Mutations in a nanobody designed against a bacterial SnoaL-like domain-containing protein

Target, a bacterial SnoaL-like domain-containing protein: MKYDLKTNKKNAKEFYEMAYMGKPAEAVQRYVGKEYIQHNPDVENGKKGFIKYFEKMHKEFPDKSIDFVRAIAENDLVSLHTHQVWPDEEEYVTMDFFRFDEQGKIVEHWDAIQKIPQTSKSGNPMY

Starting nanobody, numbered sequentially, as is the target: EVQLVESGGGVVQPGGSLRLSCVASRIAIRYHSMAWYRQTPGNQRDWLATIGRLGYSAYADSVKGRFTVSRDNAKNTVYLQMNSLRPEDTALYYCRDKSGGYWGQGTLVTVSS

A model of the two together, with the target as the first chain:
């Protein structure tokens, strides 16, 4: 197969957990390919932009966690559904896409991020 | 009802070691981020360490190099190994299931000569 979907899903989760736990430079070294094309408007493009953003975030908010609720893979894409818990009981859901090259390395990222509101009309959690 | 039960607290001399345990029931922690906090009277709970479901961990600067968080998913248990203890480490230590939002009742650690 051109893309190993099981390994790509595993690597996307390990990449993201490692970065969120304060090791973004190591995460990039281990899991990212020739480039990192970033579509989050709050993050500078490229590997250095990713590292800068996550190092700043960890310095300011070291008490945070990311859990992987769902992971789906098809072709060169992995989609992650994450639940994040931040200081002062702030919680977020993200929907992420990671594109992989043929060597199984991450090369591109998109996301949408939503703060979990206090109430839900459906009565169901976002995760 | 979900419960987190901490144990392993006690009285220890400065420079000593303790290992805290947190056993979870009615949830499987395999999929959860777990954390340790401590609290002294009159103060907010201080975050100490978090361990993700994949085993990556982060530490507060005050304990980095002295404390180690680990997990044993088969025993549904999280540990905090505390080395080189100091009098300022005296506190009530709490385990937290960050993913589920649950707290334990705490275990007391006293570091005194």
């Amino acid at each position: 197969m051109k893309y190993d979907l099981k390994t790509n899903k595993k690597n996307a989760k390990e990449f993201y957990e490692m970065a969120y736990m304060g090791k973004p430079a190591e995460a990039v070294q281990r899991y990212v390919g020739k480039e990192y094309i970033q579509h989050n408007p709050d993050v500078e493009n490229g590997k250095k932009g990713f590292i800068k953003y996550f190092e700043k975030m960890h310095k300011e908010f070291p008490d945070k966690s990311i859990d992987f609720v769902r992971a789906i893979a098809e072709n060169d894409l992995v989609s992650l559904h994450t639940h994040q818990v931040w200081p002062d009981e702030e919680e977020y859901v993200t929907m992420d896409f990671f594109r992989f090259d043929e060597q199984g390395k991450i090369v591109e990222h998109w996301d949408a991020i939503q703060k979990i509101p206090q109430t839900s009309k459906s009565g169901n959690p976002m995760y | 009802e979900v419960q987190l039960v901490e144990s392993g607290g006690g009285v220890v001399q400065p420079g000593g070691s303790l290992r805290l345990s947190c056993v979870a029931s009615r949830i499987a922690i395999r999929y959860h981020s777990m954390a340790w906090y401590r609290q002294t009277p009159g103060n907010q709970r201080d975050w100490l360490a978090t361990i993700g479901r994949l085993g990556y961990s982060a530490y507060a600067d005050s304990v980095k190099g002295r404390f180690t968080v680990s997990r044993d998913n088969a025993k549904n248990t999280v540990y905090l190994q505390m080395n080189s203890l100091r009098p300022e480490d005296t506190a009530l230590y709490y385990c937290r299931d960050k993913s589920g939002g649950y707290w334990g009742q705490g275990t007391l650690v006293t570091v005194s000569s």

Nothing was measured experimentally; all structures and binding effects were computational predictions.

Trial 1. The mutation p.His32Tyr replaced a binder CDR1 histidine that grazed target Asp67. As modeled, it appeared to impair binding severely. The variant could not be placed on the target with confidence, and so light an original contact did not explain the loss.

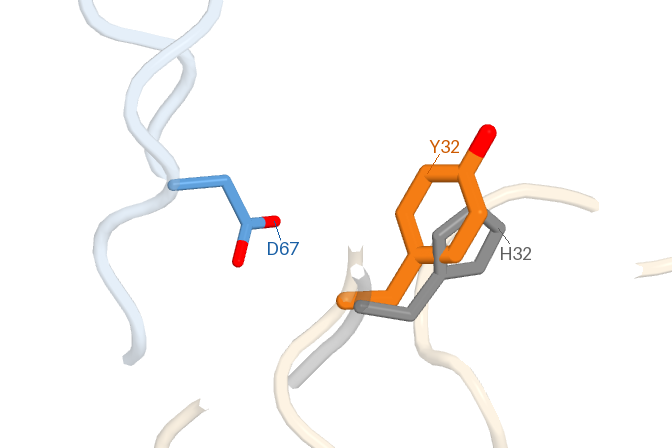
Binder p.His32Tyr near target Asp67, overlaid on the parent pose, with the old side chain gray, the new one orange and the target blue. Only one of the repeated predictions is pictured each time, with dashes for its possible hydrogen bonds; the text goes by what most predictions agree on, which may be fewer bonds.

Trial 2. Three binder residues changed in p.Ser33His/p.Gly55Arg/p.Tyr56Met. Ser33 in CDR1 had hydrogen-bonded to target Asp67. In CDR2, the Gly55 and Tyr56 backbones had bonded to target Glu17, and the ring had covered target Glu14, Glu17, Met18 and Met21. In the prediction, the variant seemed to bind far less strongly than the parent sequence. No reliable pose emerged, and no single mutation could be blamed.

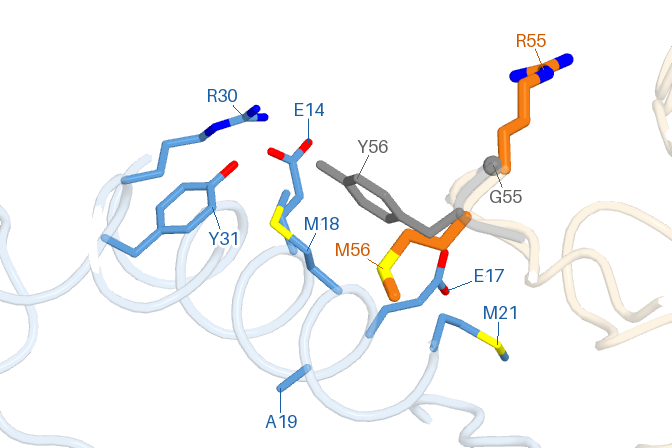
Binder p.Gly55Arg/p.Tyr56Met overlaid on the parent pose, near target Glu14, Glu17, Met18 and Met21.

Trial 3. The mutation p.Tyr56Phe removed the hydroxyl from the binder ring lying on that helical patch, target Glu14, Glu17, Met18 and Met21. It was classified computationally as affinity-enhancing and entered the parent sequence. The contacts were unchanged and offered no direct explanation, although a less polar ring may have suited the two methionines better.

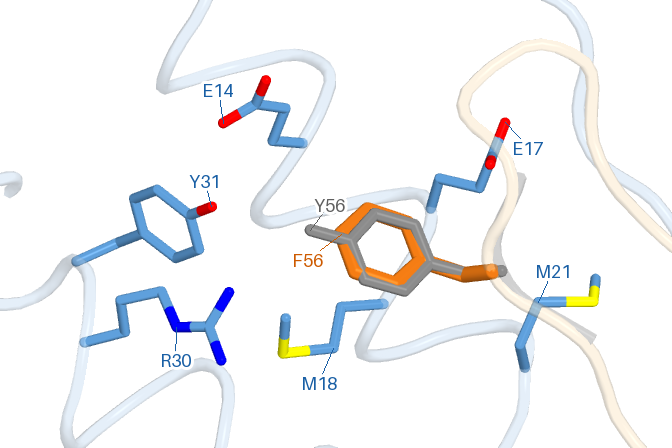
Binder p.Tyr56Phe with target Glu14, Glu17, Met18 and Met21.

Trial 4. The mutation p.Ala58Ile enlarged a CDR2 residue resting against target Met21. The predicted verdict on binding was strongly unfavorable. Isoleucine kept that contact and also reached target His58, but its branched side chain was perhaps too bulky for the space.

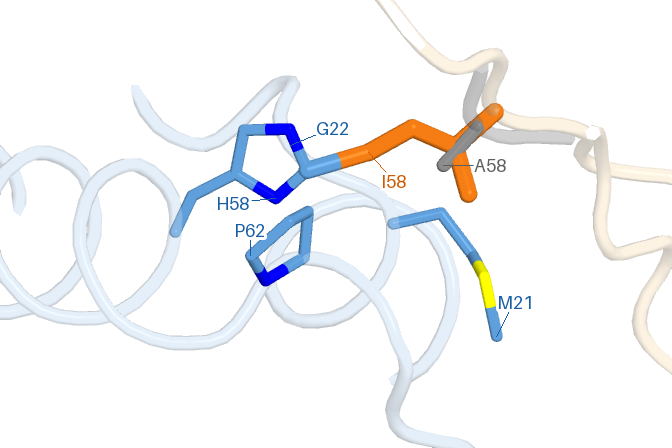
Binder p.Ala58Ile with target Met21, Gly22, His58 and Pro62.

Trial 5. In CDR3, p.Ser99Gly removed a side chain that hydrogen-bonded to target Asp67. The variant showed improved predicted binding and became the parent sequence. Glycine only brushed target Asp67, His83 and Tyr127, while binder Leu54 and Lys98 lost their packing against target Phe68 and Lys64, respectively. These losses did not explain the gain; glycine possibly let the loop settle with less strain.

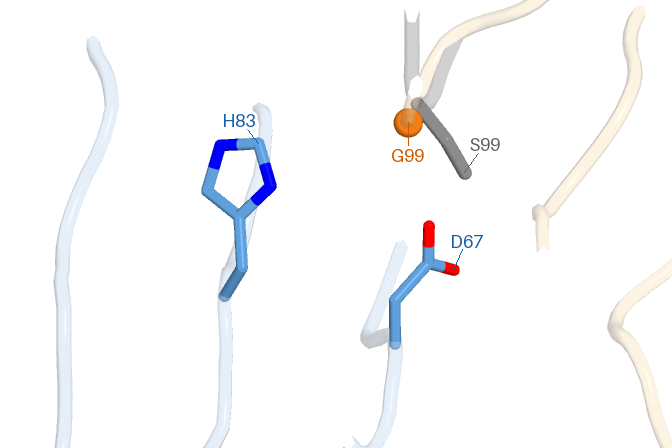
Binder p.Ser99Gly with target Asp67 and His83.

Trial 6. The mutation p.Ser57Ala took the hydroxyl from a CDR2 residue in marginal contact with target Met21. With it in place, the modeled binder plausibly bound about as well as before, and the parent sequence was retained. Alanine made the same faint contact, suggesting that the hydroxyl contributed little.

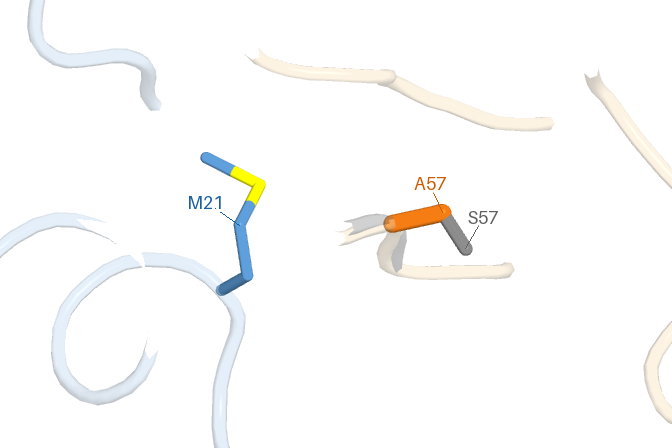
Binder p.Ser57Ala with target Met21.

Trial 7. The mutation p.Gly101Lys added a positive charge at a CDR3 position with no persistent target contact. In the model, it appeared to leave binding essentially unaffected, and it was not adopted. The lysine packed against target Glu91 and formed a salt bridge with it, a gain perhaps offset by the cost of desolvating and ordering a flexible side chain.

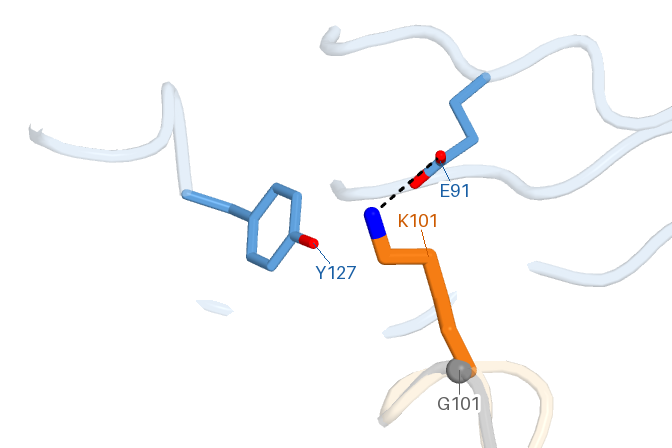
Binder p.Gly101Lys with target Glu91 and Tyr127.

Trial 8. The mutation p.Gly99Thr put a branched side chain where the CDR3 glycine had skimmed target Asp67, His83 and Tyr127. By prediction, the variant seemed to bind less strongly than the parent sequence. Threonine packed against and hydrogen-bonded to target Asp67, but binder Ser33 lost its bond to the target Ile66 backbone, and binder Lys98 left target Val85. Both serine and threonine thus trailed glycine, suggesting that accommodating a side chain here cost more than its hydrogen bond returned.

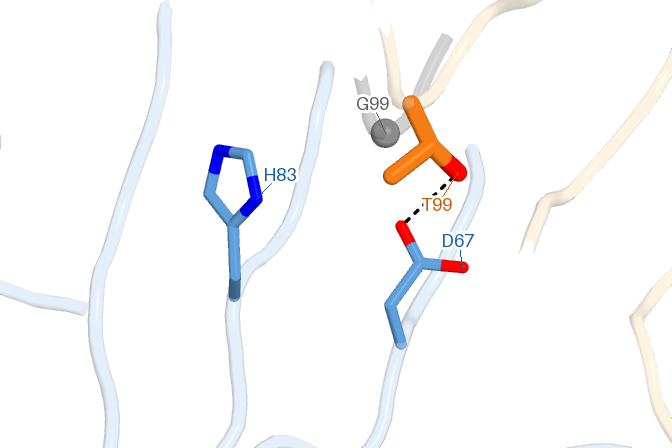
Binder p.Gly99Thr with target Asp67 and His83.

Trial 9. In CDR2, p.Gly52Ile replaced a glycine that lightly touched target Glu17 and Met21. Its computed classification was strongly affinity-reducing. No dependable pose was found, possibly because isoleucine kept the loop from approaching the target helix.

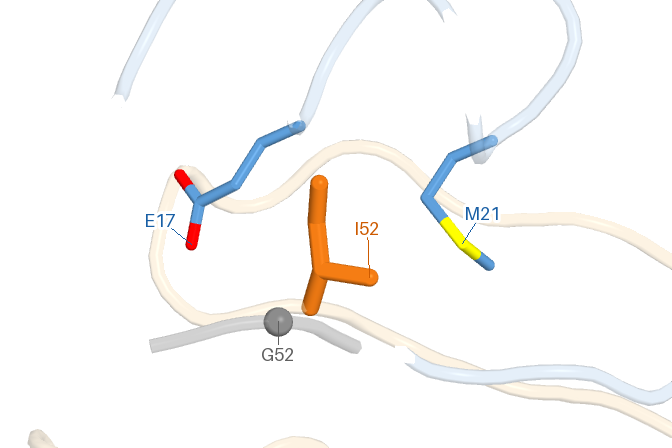
Binder p.Gly52Ile with target Glu17 and Met21.

Trial 10. The mutation p.Phe56Ala removed the CDR2 ring from target Glu14, Glu17, Met18 and Met21. The modeled verdict on binding was highly unfavorable. The binder adopted a different pose, with its Ala56 against target Ser65, Ile66, Asp67 and Val85 and making a backbone hydrogen bond to that aspartate. The ring had probably anchored CDR2 on the helix.

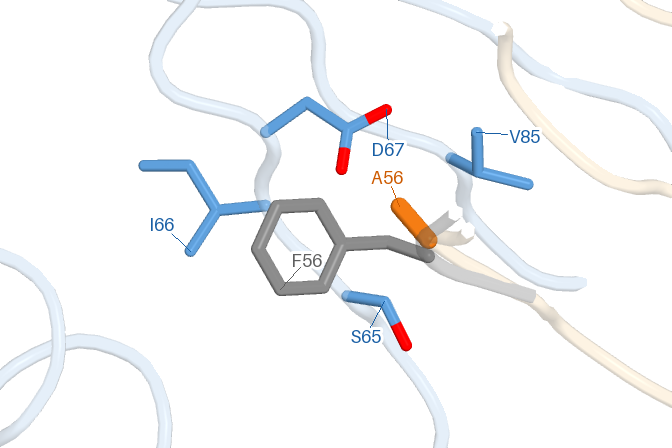
Binder p.Phe56Ala with target Ser65, Ile66, Asp67 and Val85, the parent overlaid on the variant's pose.

Trial 11. The mutation p.Ser33Phe replaced the CDR1 serine that hydrogen-bonded to the target at Asp67 and the Ile66 backbone. The variant showed greatly reduced predicted binding. Phenylalanine traded those bonds for packing against target Glu17, Met21, Ser65 and Ile66. Binder Arg53 gained contacts with target Glu17 and Phe68, and binder Phe56 with target Lys23, but binder Tyr37 and Thr50 lost target Asp63 and Met21, respectively. The ring may have wedged the interface out of position.

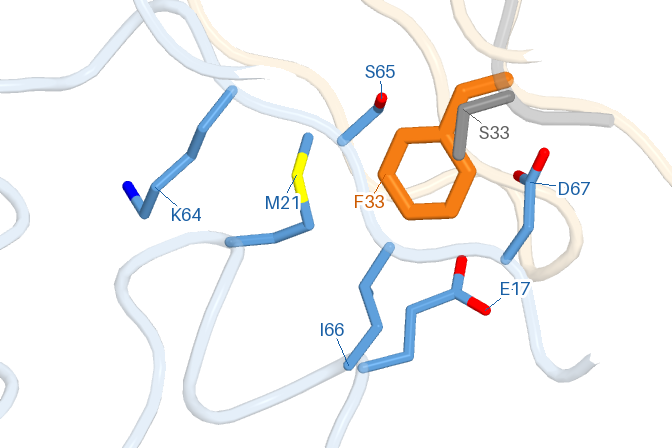
Binder p.Ser33Phe with target Glu17, Met21, Ser65, Ile66 and Asp67.

Trial 12. The mutation p.Ile51Phe altered a CDR2 residue that scarcely reached target Met21. With it in place, the modeled binder plausibly bound much worse. Phenylalanine made no lasting target contact, binder Leu54 gained packing against target Phe68, and binder Arg53 no longer lay close to target Lys13. None of this explained the loss, which may have arisen within the nanobody's own fold.

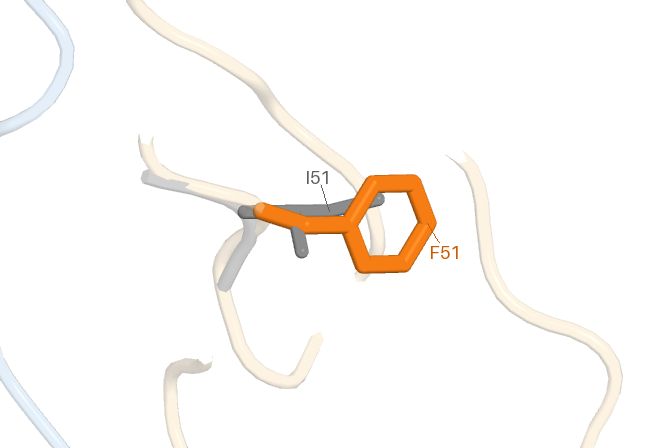
Binder p.Ile51Phe, with no target residue near enough to draw.

Trial 13. In p.Ala28Asp/p.Ser57Ala/p.Gly101Lys, one residue changed in each CDR; only binder Ser57 had touched the target, faintly, at Met21. The modeled combination appeared to leave binding about the same and was not carried forward. Binder Asp28 made no stable contact, Ala57 grazed target Met21, and the new lysine again paired with target Glu91, consistent with three tolerant positions.

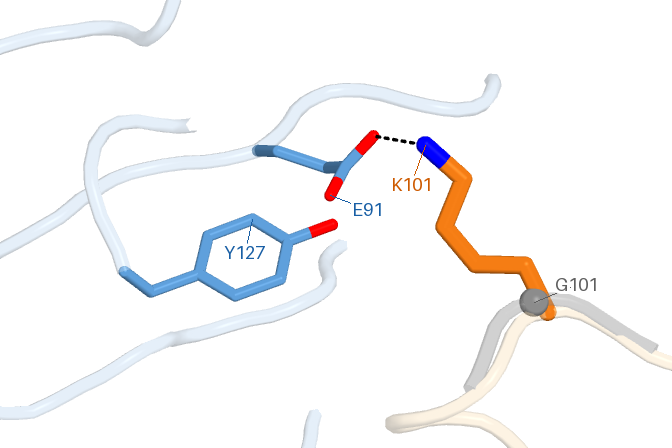
Binder p.Gly101Lys with target Glu91 and Tyr127.

Trial 14. The mutation p.Gly52Leu placed leucine at the CDR2 glycine bordering target Glu17 and Met21. The variant seemed, as computed, to bind far less strongly than the parent sequence. Leucine packed against both residues and target Ser65. Binder Arg53 exchanged its backbone bond to target Glu17 for a salt bridge, and binder Tyr37 lost target Asp63. Together with the isoleucine result, this implied little room at position 52.

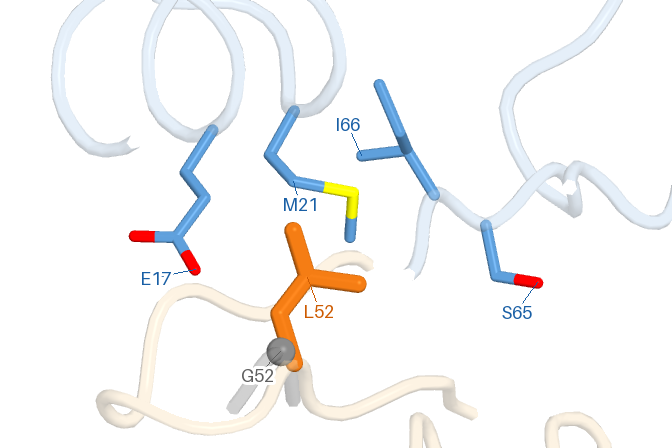
Binder p.Gly52Leu with target Glu17, Met21, Ser65 and Ile66.

Trial 15. The residues replaced in p.Gly55Arg/p.Ala58Gly/p.Gly99Asn had supplied, respectively, a backbone bond to target Glu17, packing against target Met21, and slight contact with target Asp67, His83 and Tyr127. The predicted classification was strongly affinity-reducing. No trustworthy pose was obtained; altered loop geometry or lost packing may have contributed, but the mutations' effects could not be separated.

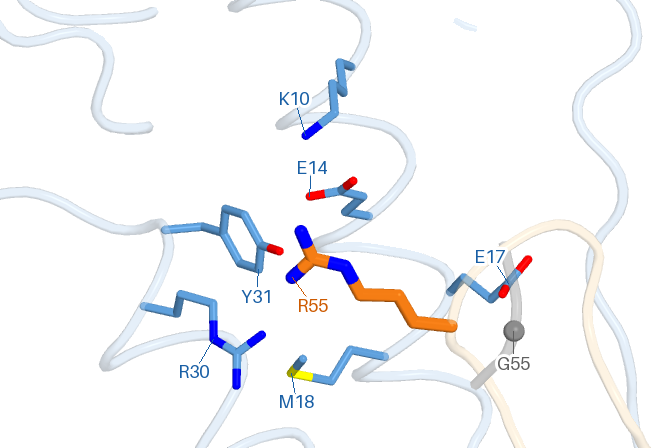
Binder p.Gly55Arg overlaid on the parent pose, near target Lys10, Glu14, Glu17 and Met18.

Trial 16. The combination p.Ser33Thr/p.Ile51Asp/p.Ser57Gly changed the CDR1 serine bonded to target Ile66 and Asp67, and two CDR2 residues at the edge of target Met21. The computed binding verdict was very unfavorable. Threonine packed against target Ser65 but kept only a bond to target Asp67. Binder Asp51 had no persistent contact, and binder Gly57 still grazed target Met21. Binder Leu54 gained target Phe68, while binder Lys98 lost target Val85. Fewer hydrogen bonds, or a charge at a normally inward-facing position, could have been responsible.

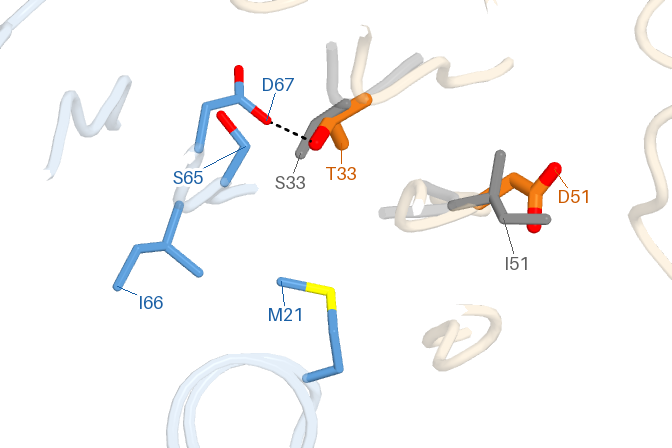
Binder p.Ser33Thr/p.Ile51Asp with target Met21, Ser65, Ile66 and Asp67.

Trial 17. In p.Arg53Gln/p.Ser57Ala/p.Gly101Lys, the replaced CDR2 arginine had bonded through its backbone to target Glu17 and lain near the likewise positive target Lys13. Binder Ser57 had brushed target Met21, and binder Gly101 had lacked a steady partner. The variant showed improved predicted binding, and all three mutations entered the parent sequence. Glutamine kept the backbone bond, packed against target Asp67 and hydrogen-bonded to the target Phe68 backbone; the alanine and lysine made the same contacts as in trial 13. Since those two had been neutral, glutamine was the likeliest contributor, perhaps by relieving charge repulsion, though it was not tested alone.

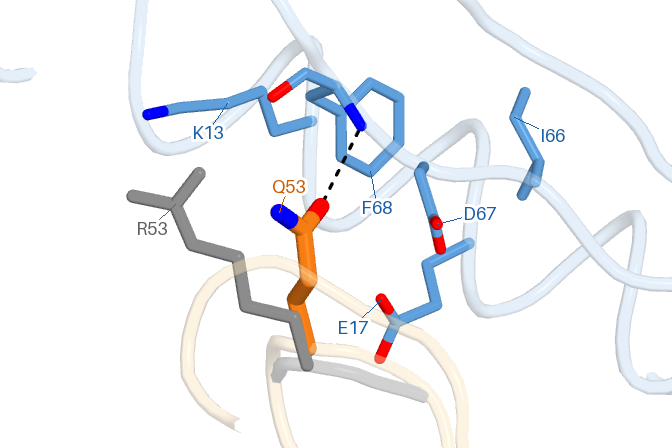
Binder p.Arg53Gln with target Lys13, Glu17, Asp67 and Phe68.

Trial 18. In CDR3, p.Arg96Lys shortened a side chain that formed a salt bridge with target Glu89. With lysine in place, predicted binding was plausibly about the same, and the parent sequence was kept. Lysine made no sustained target contact, so the bridge probably contributed little.

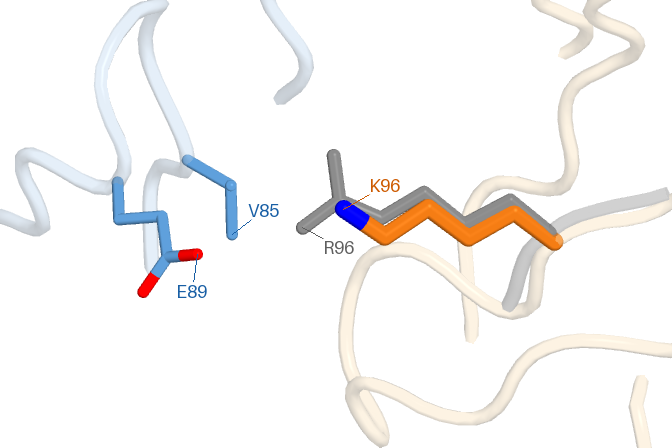
Binder p.Arg96Lys with target Val85 and Glu89.

Trial 19. The binder residues replaced in p.Tyr31Ile/p.Ser33Leu/p.Gly55His had, respectively, grazed target Asp67, hydrogen-bonded to target Ile66 and Asp67, and made a backbone bond to target Glu17. As modeled, the combination appeared to impair binding greatly. Isoleucine had no stable contact, leucine packed against target Ser65 and Asp67 without bonding, and histidine kept the backbone bond. Binder His32 and Gln53 gained bonds to target Asp67, but binder Tyr37 and Thr50 lost target Asp63 and Met21. The resemblance to trial 11 suggested, without isolating it, an effect of bulk at position 33.

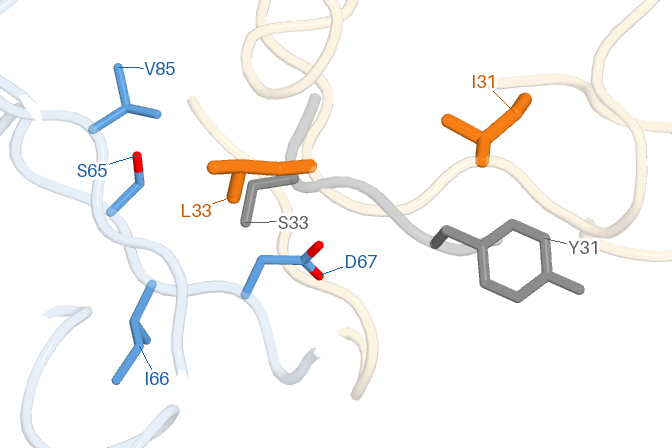
Binder p.Tyr31Ile/p.Ser33Leu with target Ser65, Ile66, Asp67 and Val85.

The best design overall came from trial 17 and carried p.Arg53Gln/p.Tyr56Phe/p.Ser57Ala/p.Ser99Gly/p.Gly101Lys. It was predicted to bind far better than the starting nanobody, with a confidently modeled interface.

Final sequence: EVQLVESGGGVVQPGGSLRLSCVASRIAIRYHSMAWYRQTPGNQRDWLATIGQLGFAAYADSVKGRFTVSRDNAKNTVYLQMNSLRPEDTALYYCRDKGGKYWGQGTLVTVSS

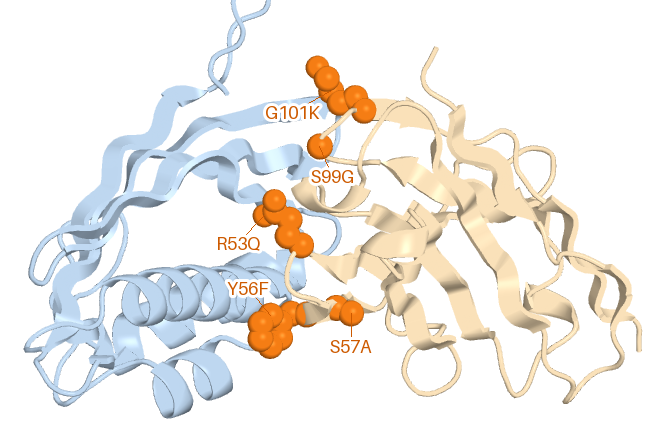
The final complex, with the target pale blue, the binder pale orange and side chains differing from the start as orange spheres.

The predictions favored a binder that spanned the target's Lys13–Met21 helical face and its Pro62–Phe68 loop and strand. On the helix, they favored an aromatic ring at binder position 56, phenylalanine over tyrosine, with backbone bonds from binder residues 53–56 to target Glu17 and with binder Thr50 and a small Ala58 against target Met21. A neutral polar residue at binder position 53 appeared preferable to arginine beside target Lys13. Along the strand, they favored a small, hydrogen-bonding binder Ser33 and glycine at position 99. Binder Tyr37, Trp47 and Lys98 engaged target Asp63 and its neighbors but were never varied.

The predictions disfavored bulk at binder positions 33, 52 and 58, loss of the ring at 56, tyrosine at 32 and phenylalanine at 51. Salt bridges to target Glu89 and Glu91 seemed optional, and added contacts did not help when they displaced existing hydrogen bonds.